Scientist: The target is a deacetylase sirtuin-type domain-containing protein from Hyphomicrobiales.

Target sequence: MRFVEQGADVPDELVRAVTDGNATFLCGAGVSFRVNLPSFKQLTERVYARLGEAPDDEPAERSAIESKEYDRALRSLEKRTRRPGTPSRVREAVAQELSAPAVPFPDHLALLQLSRDRDGRPRLLTTNFDTLFERAAYDAGMLAVPSYAGVSMPRAGGDRDHGILHLHGRIADPTLNLDLTDLILTSADFGDAYLRSGWASRYIEDRMRLGALVLVGYGAEDAAMRLLLETLDADRDRFRDLHDIYAFELGTPISASIWKAKGIKPIEFSSYDAIYDTLAEFARYAKQPADYRRERLGQILGTGPVGGS

Starting binder: MSETTLSFDAAREDVRAALAHGDEADLKFAQYLVFQLDRAAENGEDGVSREPLRRRFEELMAEADAQ

Folding the sequences together gives this model.
């Protein structure tokens, strides 16, 4: 289904999955970057600046930055700056840099409206540390939308499987009475969540057994997630109950091949505006599918209001 | 200036959407659209006339409102 003229065709099975409450959106830093929150690279740079630190005297830390391995750089920075028995200065700096912007964030609301369970309650997964989804829910007057993070997330498919689910932890938001949680920030955090403890790996697999997973503003290029998704894709014949993973993303000459190598079905667009315009219209559709279809058809045939939304 | 016809590609897209996602009224309209598409194609036309489609759409909306 094509929601906007310059948008991609959204697969019919995905449109049904979303309208039936059988899809969960996994939203990454790309959504919040559009409203002036930092990328992971920019966040890392701002943490160094806020601490008054530089990697120049640390060869391994400098090598990590040159290789764009910011999780390893932050691991090294945290190890050398942390004092025993005190809070991590790195994690405090991260929380300070992710304060909510003064601009509107309609894309977060549209994603909450798309990522719902079968009862119509929000069920949205995010790798973001910021609280913009919670703020969007509050500003829209959504009642009883819980916020969970990391190991405290309810079991996928259980009685409490709804709300805003921070896979990698969440910062504090005093305005929303939200406490700081453990963040999956450094290479040590990722290693524990995905390999040693493995709770994040099990959660993603469990989510995929229950319904479709839809990536927005998330590249799935972190080593742990990429390896997990490739491993699950390789075994799909044995895991016949695994649902599909989709990504709304900008198309490039090689991007479809990169997504498919991770077992992800790309829905590729010519611009980021086309992605989020499509998501906004898709959210309107999913709210009242029959009314949306009849209104659009009436406009095409010249039976409805002229020139207006 | 409004076009008097719906392109064949737009007509086929609407039929596909109705088959995939449509309710009873959408399917009744899609059946009529297929009939008009086949007629237009057999007559060598460049698209489907909007006027018969609009009348059918209004008829189906009136039936839906009456129930």
């Amino acid at each position: 289904m094509r929601f906007v003229e310059q948008g991609a065709d959204v697969p019919d099975e995905l449109v049904r999955a979303v309208t039936d409450g059988n899809a969960t959106f996994l939203c990454g830093a790309g959504v919040s970057f559009r409203v002036n929150l930092p990328s992971f690279k920019q966040l890392t740079e701002r943490v160094y600046a806020r601490l008054g630190e530089a990697p120049d005297d640390e060869p391994a830390e400098r090598s990590a930055i040159e290789s764009k391995e910011y999780d390893r750089a932050l691991r090294s920075l945290e190890k050398r700056t942390r004092r025993p028995g005190t809070p991590s200065r790195v994690r405090e700096a991260v929380a300070q840099e992710l304060s909510a912007p003064a601009v509107p964030f309609p894309d977060h609301l549209a994603l909450l409206q798309l990522s719902r369970d079968r009862d119509g309650r929000p069920r949205l997964l995010t790798t973001n540390f910021d609280t913009l989804f919670e703020r969007a829910a509050y500003d829209a007057g959504m009642l009883a939308v819980p916020s969970y993070a990391g190991v405290s997330m309810p079991r996928a498919g259980g009685d409490r499987d709804h709300g805003i689910l921070h896979l990698h932890g969440r910062i504090a938001d005093p305005t929303l009475n939200l406490d700081l949680t453990d963040l999956i920030l450094t290479s040590a955090d990722f290693g524990d969540a995905y390999l040693r403890s493995g709770w994040a790996s099990r959660y993603i697999e469990d989510r995929m057994r229950l319904g479709a997973l839809v990536l927005v503003g998330y590249g799935a290029e972190d080593a742990a997630m990429r390896l997990l998704l490739e491993t699950l894709d390789a075994d799909r014949d044995r895991f016949r109950d695994l649902h599909d993973i989709y990504a709304f993303e900008l198309g490039t000459p090689i991007s479809a091949s990169i997504w498919k190598a991770k077992g992800i079905k790309p829905i590729e667009f010519s611009s980021y505006d086309a992605i989020y315009d499509t998501l906004a219209e898709f959210a309107r559709y999913a709210k009242q599918p029959a009314d949306y279809r009849r209104e659009r058809l009436g406009q095409i045939l010249g039976t409805g209001p002229v020139g207006g939304s | 200036m409004s076009e008097t016809t719906l392109s064949f590609d737009a007509a086929r897209e609407d039929v596909r959407a109705a088959l995939a996602h449509g309710d009873e009224a959408d399917l009744k309209f899609a059946q009529y659209l297929v009939f008009q598409l086949d007629r237009a194609a057999e007559n060598g036309e460049d698209g489907v006339s909007r006027e018969p489609l609009r009348r059918r759409f209004e008829e189906l909306m009136a039936e839906a409102d009456a129930q």

Colleague: Every structure and binding effect we discuss is inferred by computation, not measured.

Scientist: The first round makes H21N, A41G and F57Y. Binder H21 hydrogen-bonds to target D12 and R293 and touches V15, F57 lies against target R294, L297, G298 and L301, and A41 has no steady partner. What happens?

Colleague: The variant is a far poorer predicted binder, so the start remains the parent, the design we build on. No reliable pose emerges, leaving no contacts to show which replacement is responsible.

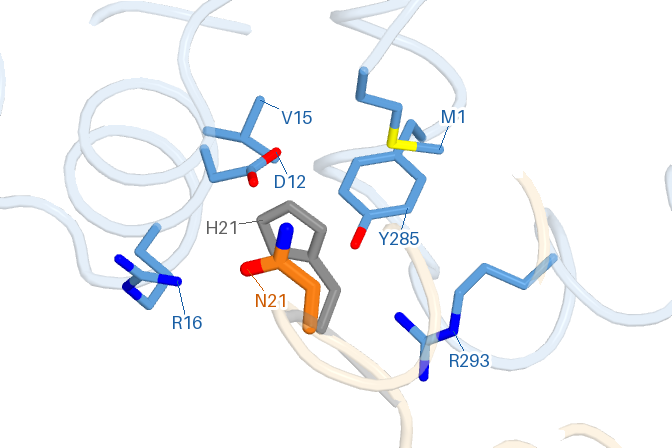
H21N overlaid on the parent's pose, with the old side chain gray, the new one orange and target residues, including D12, V15 and R293, blue. In every panel, a dashed line is a polar contact in that particular model; the text follows the consensus of the predictions, so the two can differ.

Scientist: What about H21E with D23Y? Binder D23, in a loop, forms a salt bridge with target R294.

Colleague: Binding is predicted to be much weaker, with no trustworthy placement. Glutamate may repel target D12, and tyrosine cannot keep the salt bridge.

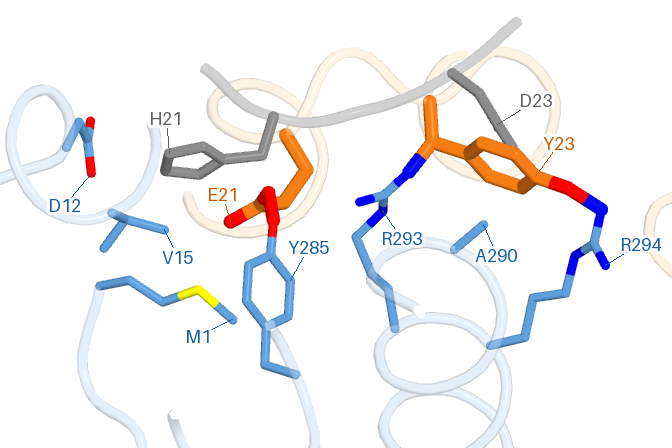
H21E and D23Y near target D12, R293 and R294.

Scientist: Next come A18L, D26E and R50L, one per helix. Binder A18 has no steady contact, D26 pairs with target R293, and R50 hydrogen-bonds to the backbone of target I300.

Colleague: This is a better predicted binder and becomes the parent. L18 meets target L297, L50 meets target L301, and E26 forms salt bridges with both target R293 and R294. Added nonpolar contact and glutamate's longer reach may each help.

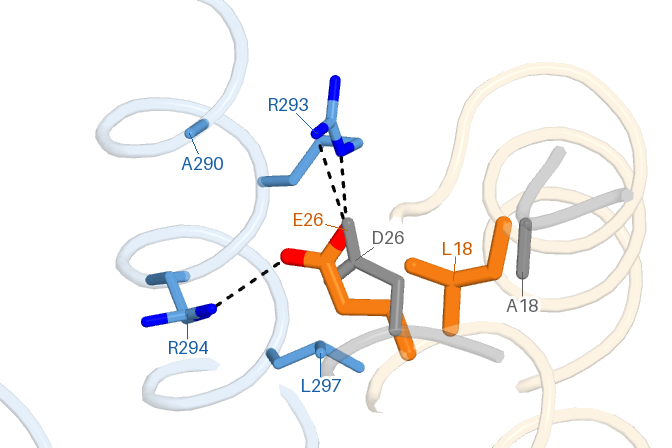
D26E and A18L with target R293, R294 and L297.

Scientist: And E26Q with F57M? Binder E26 holds those two arginines, while F57 now rests on target L297 and L301.

Colleague: That pair is predicted to bind far more weakly, and its position is uncertain. Neutral glutamine gives up the salt bridges, a plausible cost, though methionine's share is unknown.

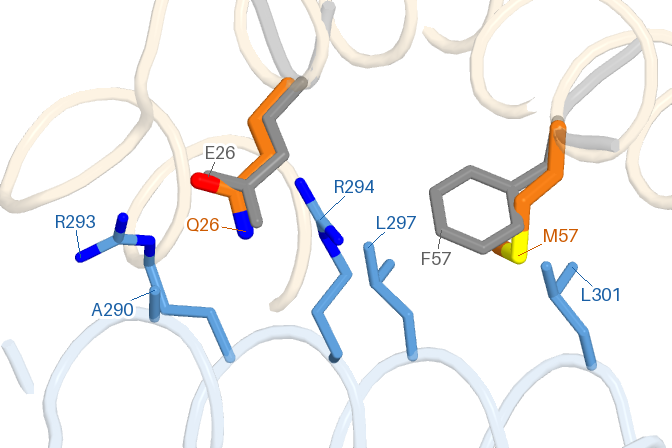
E26Q and F57M on the parent's pose, beside target R293, R294, L297 and L301.

Scientist: Take L6G, D14E and F29L. Binder L6 grazes target I300, D14 touches it and pairs with target R296, and F29 covers target L297 and L301.

Colleague: A much poorer predicted binder results. E14 keeps the old contacts, but G6 has none and L29 only brushes target L297. The binder shifts, losing salt bridges to target R2 and D9. Leucine may be too small to stand in for the ring.

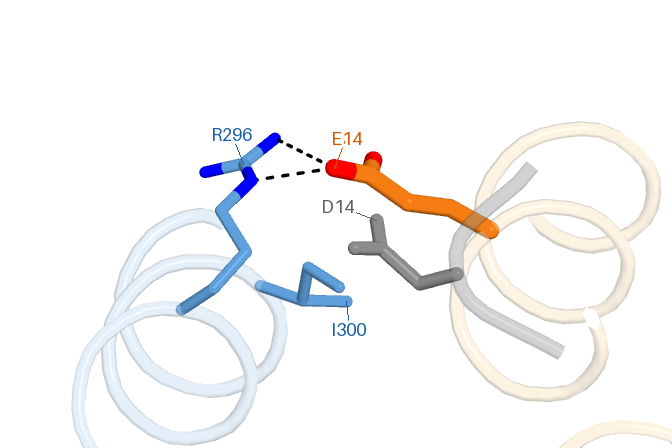
D14E beside target R296 and I300.

Scientist: How do F57V and M61F fare? Both are in the binder's third helix, F57 on the two target leucines and M61 on target R294.

Colleague: They are predicted to tighten binding, and both carry forward. V57 contacts target L301 and V306, while F61 reaches target R294, V306 and G307. The larger residue may complement the smaller, extending the interface toward the target's tail, but neither is tested alone.

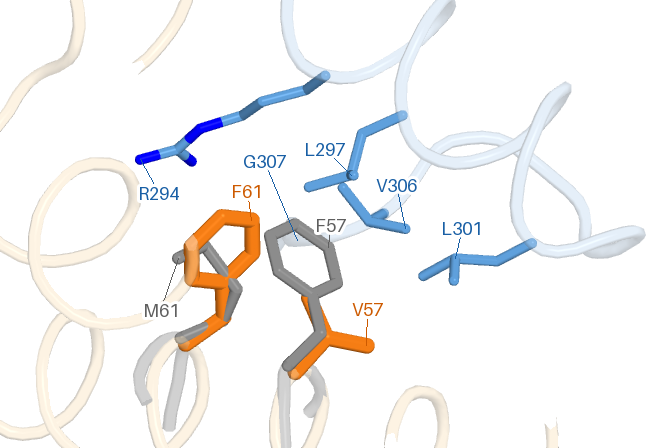
F57V and M61F with target R294, L301, V306 and G307.

Scientist: Now H21D, G22K and F61M. Binder H21 bonds to target D12, G22 skims target R293, and F61 has the contacts you just described.

Colleague: This design is predicted to bind much more weakly and has no dependable pose. Aspartate near target D12 and lysine near target R293 would both bring like charges together, and losing the F61 ring may add to that.

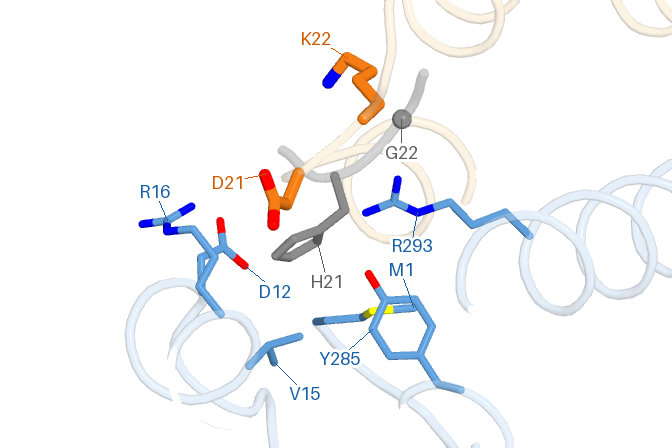
H21D and G22K near target D12, V15 and R293.

Scientist: What of R54H, F61E and D65N? Binder R54 hydrogen-bonds to the backbone of target L301 and touches T303, F61 lies on target R294 and the tail, and D65 has no steady partner.

Colleague: It is a far poorer predicted binder, with no clear docking. Histidine may fall short of that backbone, and glutamate probably suits target V306 badly.

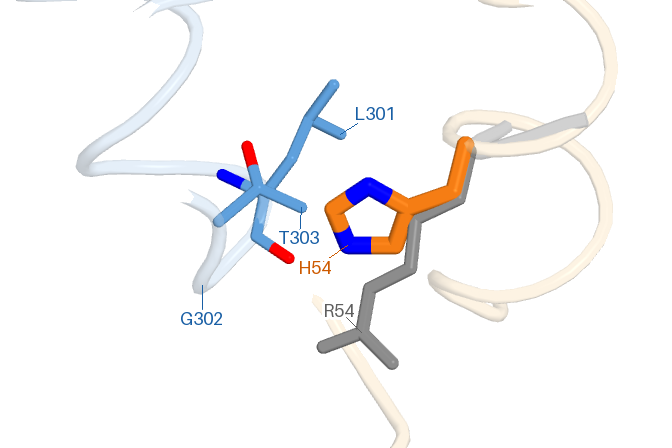
R54H on the parent's pose, with target L301, G302 and T303.

Scientist: Suppose we combine A41G, F61M and A66E. Of these, only F61 steadily touches the target, at R294, V306 and G307.

Colleague: Predicted binding is again far weaker, and the pose is unresolved. That suggests the ring matters, although glycine could also destabilize the binder's second helix.

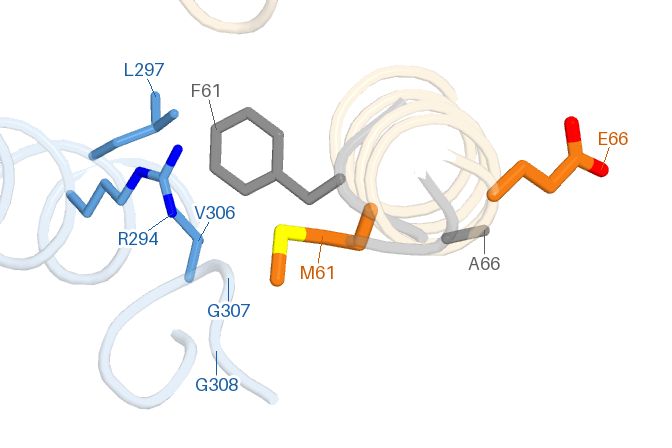
F61M and A66E on the parent's pose, near target R294, V306 and G307.

Scientist: Then D14I, A17E and V57F. Binder D14 pairs with target R296 and touches I300, A17 touches target M1, and V57 sits against target L301 and V306.

Colleague: The variant is predicted to bind more tightly and takes over as parent. I14 lies on target L297 and I300, E17 picks up the salt bridge to target R296, and F57 spans target L297, G298, L301 and T303. Moving the acid along the first helix plausibly frees position 14 for nonpolar packing. The gain belongs to the set, and comes despite a lost salt bridge between binder E13 and target R2.

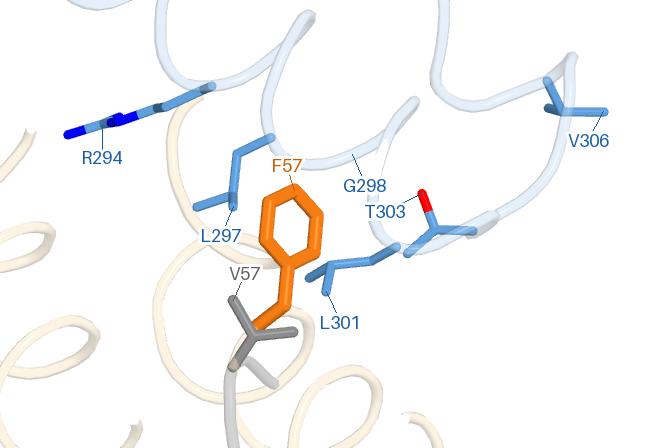
V57F among target L297, G298, L301 and T303.

Scientist: What follows from A20H, R54K and F57L? Binder A20 touches target D12 and makes a backbone hydrogen bond with target R16. R54 bonds to target L301, which F57 also covers.

Colleague: That is a poorer predicted binder, so the parent stays. H20 and K54 still touch the target but lose those hydrogen bonds, and L57 keeps only the two target leucines. These small losses probably add up.

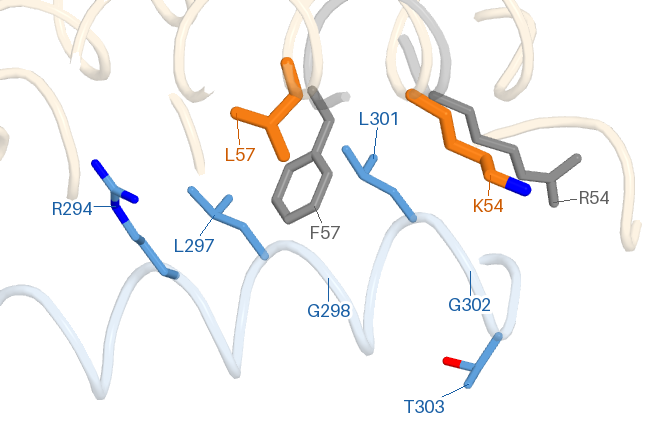
F57L and R54K with target L297, L301, G302 and T303.

Scientist: Consider E26R, F57Y and F61I. Binder E26 pairs with target R293 and R294, F57 covers the leucine patch, and F61 leans on target R294.

Colleague: Much weaker binding is predicted, without a credible pose. Arginine would face two positive target residues, so repulsion is likely. Tyrosine's hydroxyl may also fit the patch poorly, but it is never tried alone.

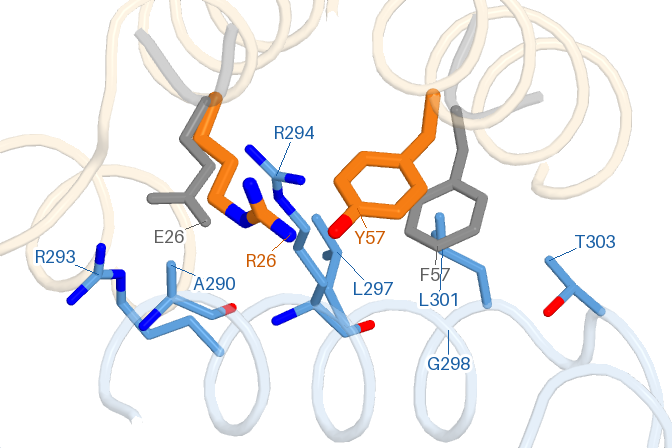
F57Y and E26R on the parent's pose, by target R293, R294, L297 and L301.

Scientist: And I14L, G22N and A25G? Binder I14 contacts target L297 and I300, G22 grazes target R293, and A25 has no lasting contact.

Colleague: Together they make a far poorer predicted binder. The pose moves, L14 keeps only target L297, and binder E17 and A20 lose their partners. Leucine's different branching, a less flexible loop or a loosened second helix could each be responsible.

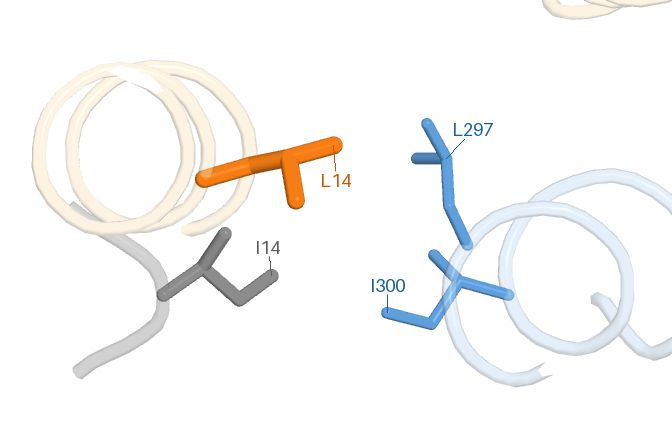
I14L beside target L297 and I300.

Scientist: How about R16K with H21R? The binder's R16 just brushes target D9, while H21 hydrogen-bonds to target D12 and nestles against V15 and R293.

Colleague: The pair is predicted to bind far more weakly. R21 gains a salt bridge to target D12 but loses histidine's packing, K16 has no steady contact, and binder E17 and A20 disengage. Fit seems to matter more here than complementary charge.

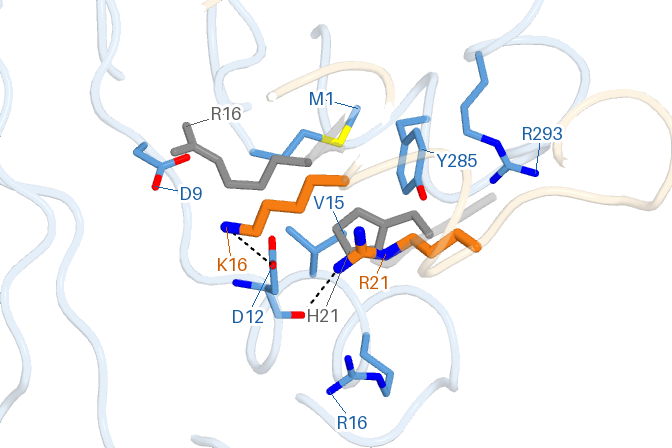
H21R and R16K near target D9, D12, V15 and R293.

Scientist: Next are E17K, A20L and F29Q. Binder E17 pairs with target R296, A20 sits against target D12, and F29 lies on target L297 and L301.

Colleague: Predicted binding weakens sharply, and no convincing pose remains. Lysine may repel target R296, leucine may crowd alanine's spot, and glutamine would put a polar group on the leucines.

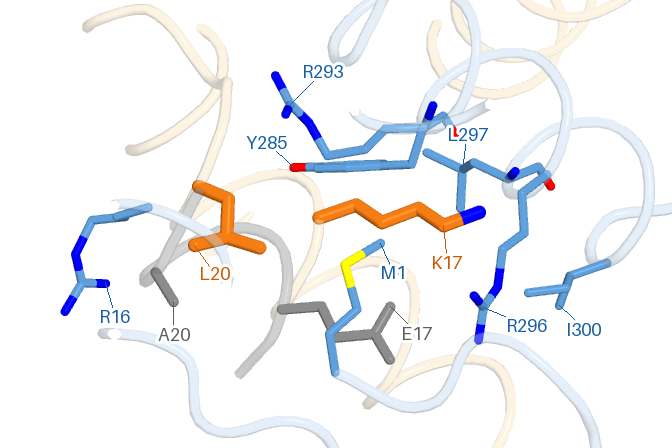
A20L and E17K on the parent's pose, near target M1, R16 and R296.

Scientist: What do H21W, L53W and F61W do? Binder H21 sits by target D12 and V15, L53 on target L301, and F61 on target R294.

Colleague: They give a much poorer predicted binder that cannot be placed reliably. Tryptophan may be too bulky at one or more of these sites.

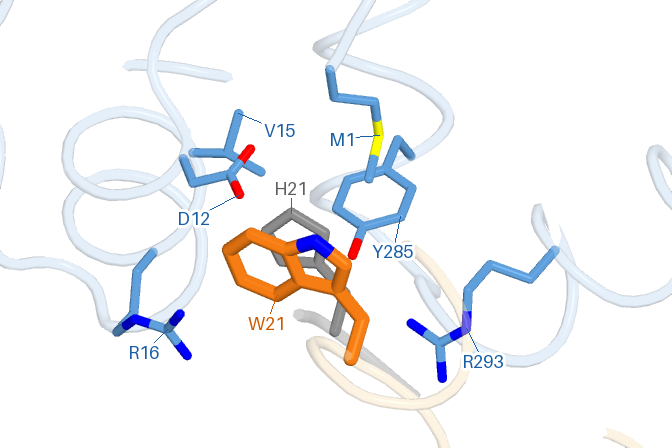
H21W among target D12, V15, Y285 and R293.

Scientist: And D23Q, F29N and F57T? Binder D23 pairs with target R294, and both phenylalanines cover target L297 and L301.

Colleague: This variant is predicted to bind much more weakly, with no settled pose. Removing a salt bridge while swapping two rings for small polar groups probably strips away too much of the interface.

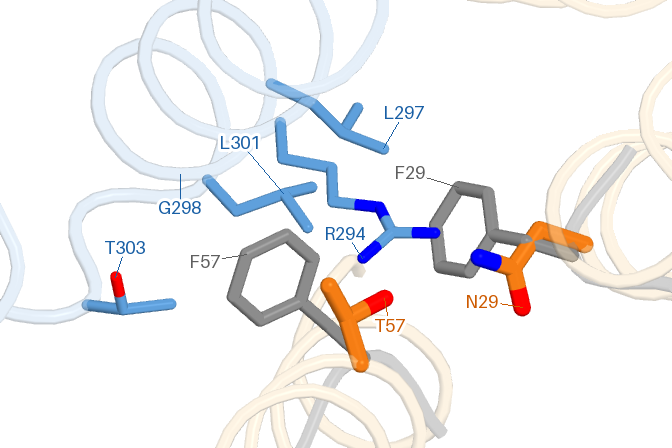
F57T and F29N on the parent's pose, with target L297, G298 and L301.

Scientist: Which design ranks highest overall?

Colleague: The parent from round ten, a far better predicted binder than the start. It carries D14I, A17E, A18L, D26E, R50L and M61F, with phenylalanine back at 57.

Its sequence: MSETTLSFDAAREIVRELLAHGDEAELKFAQYLVFQLDRAAENGEDGVSLEPLRRRFEELFAEADAQ

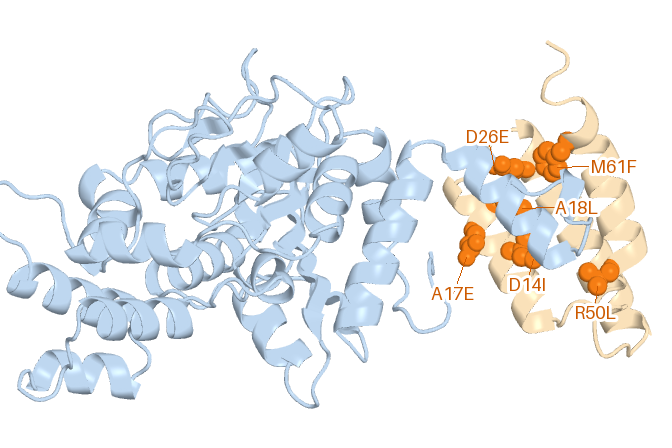
The final complex, with the target pale blue, the binder pale orange and side chains that differ from the start as orange spheres.

Scientist: So what does this target want from a binder?

Colleague: The predictions favor nonpolar cover for target L297, I300 and L301, supplied by binder I14, F29, L50, L53 and F57, though valine also serves at 57 alongside F61. Around that patch they favor acids facing the target's arginines: E17 for R296, D23 for R294, and E26 for R293 and R294. They also favor binder F61 against target R294, binder R54 reaching the backbone of target L301, and a small A20 beside H21 at target D12.

Since replacements always come in groups, advice on any single position is an inference. Still, every variant that replaces binder H21 or F29 is a far poorer predicted binder. The predictions also argue against like charges facing each other, polar side chains on the leucine patch, and new glycines within the helices.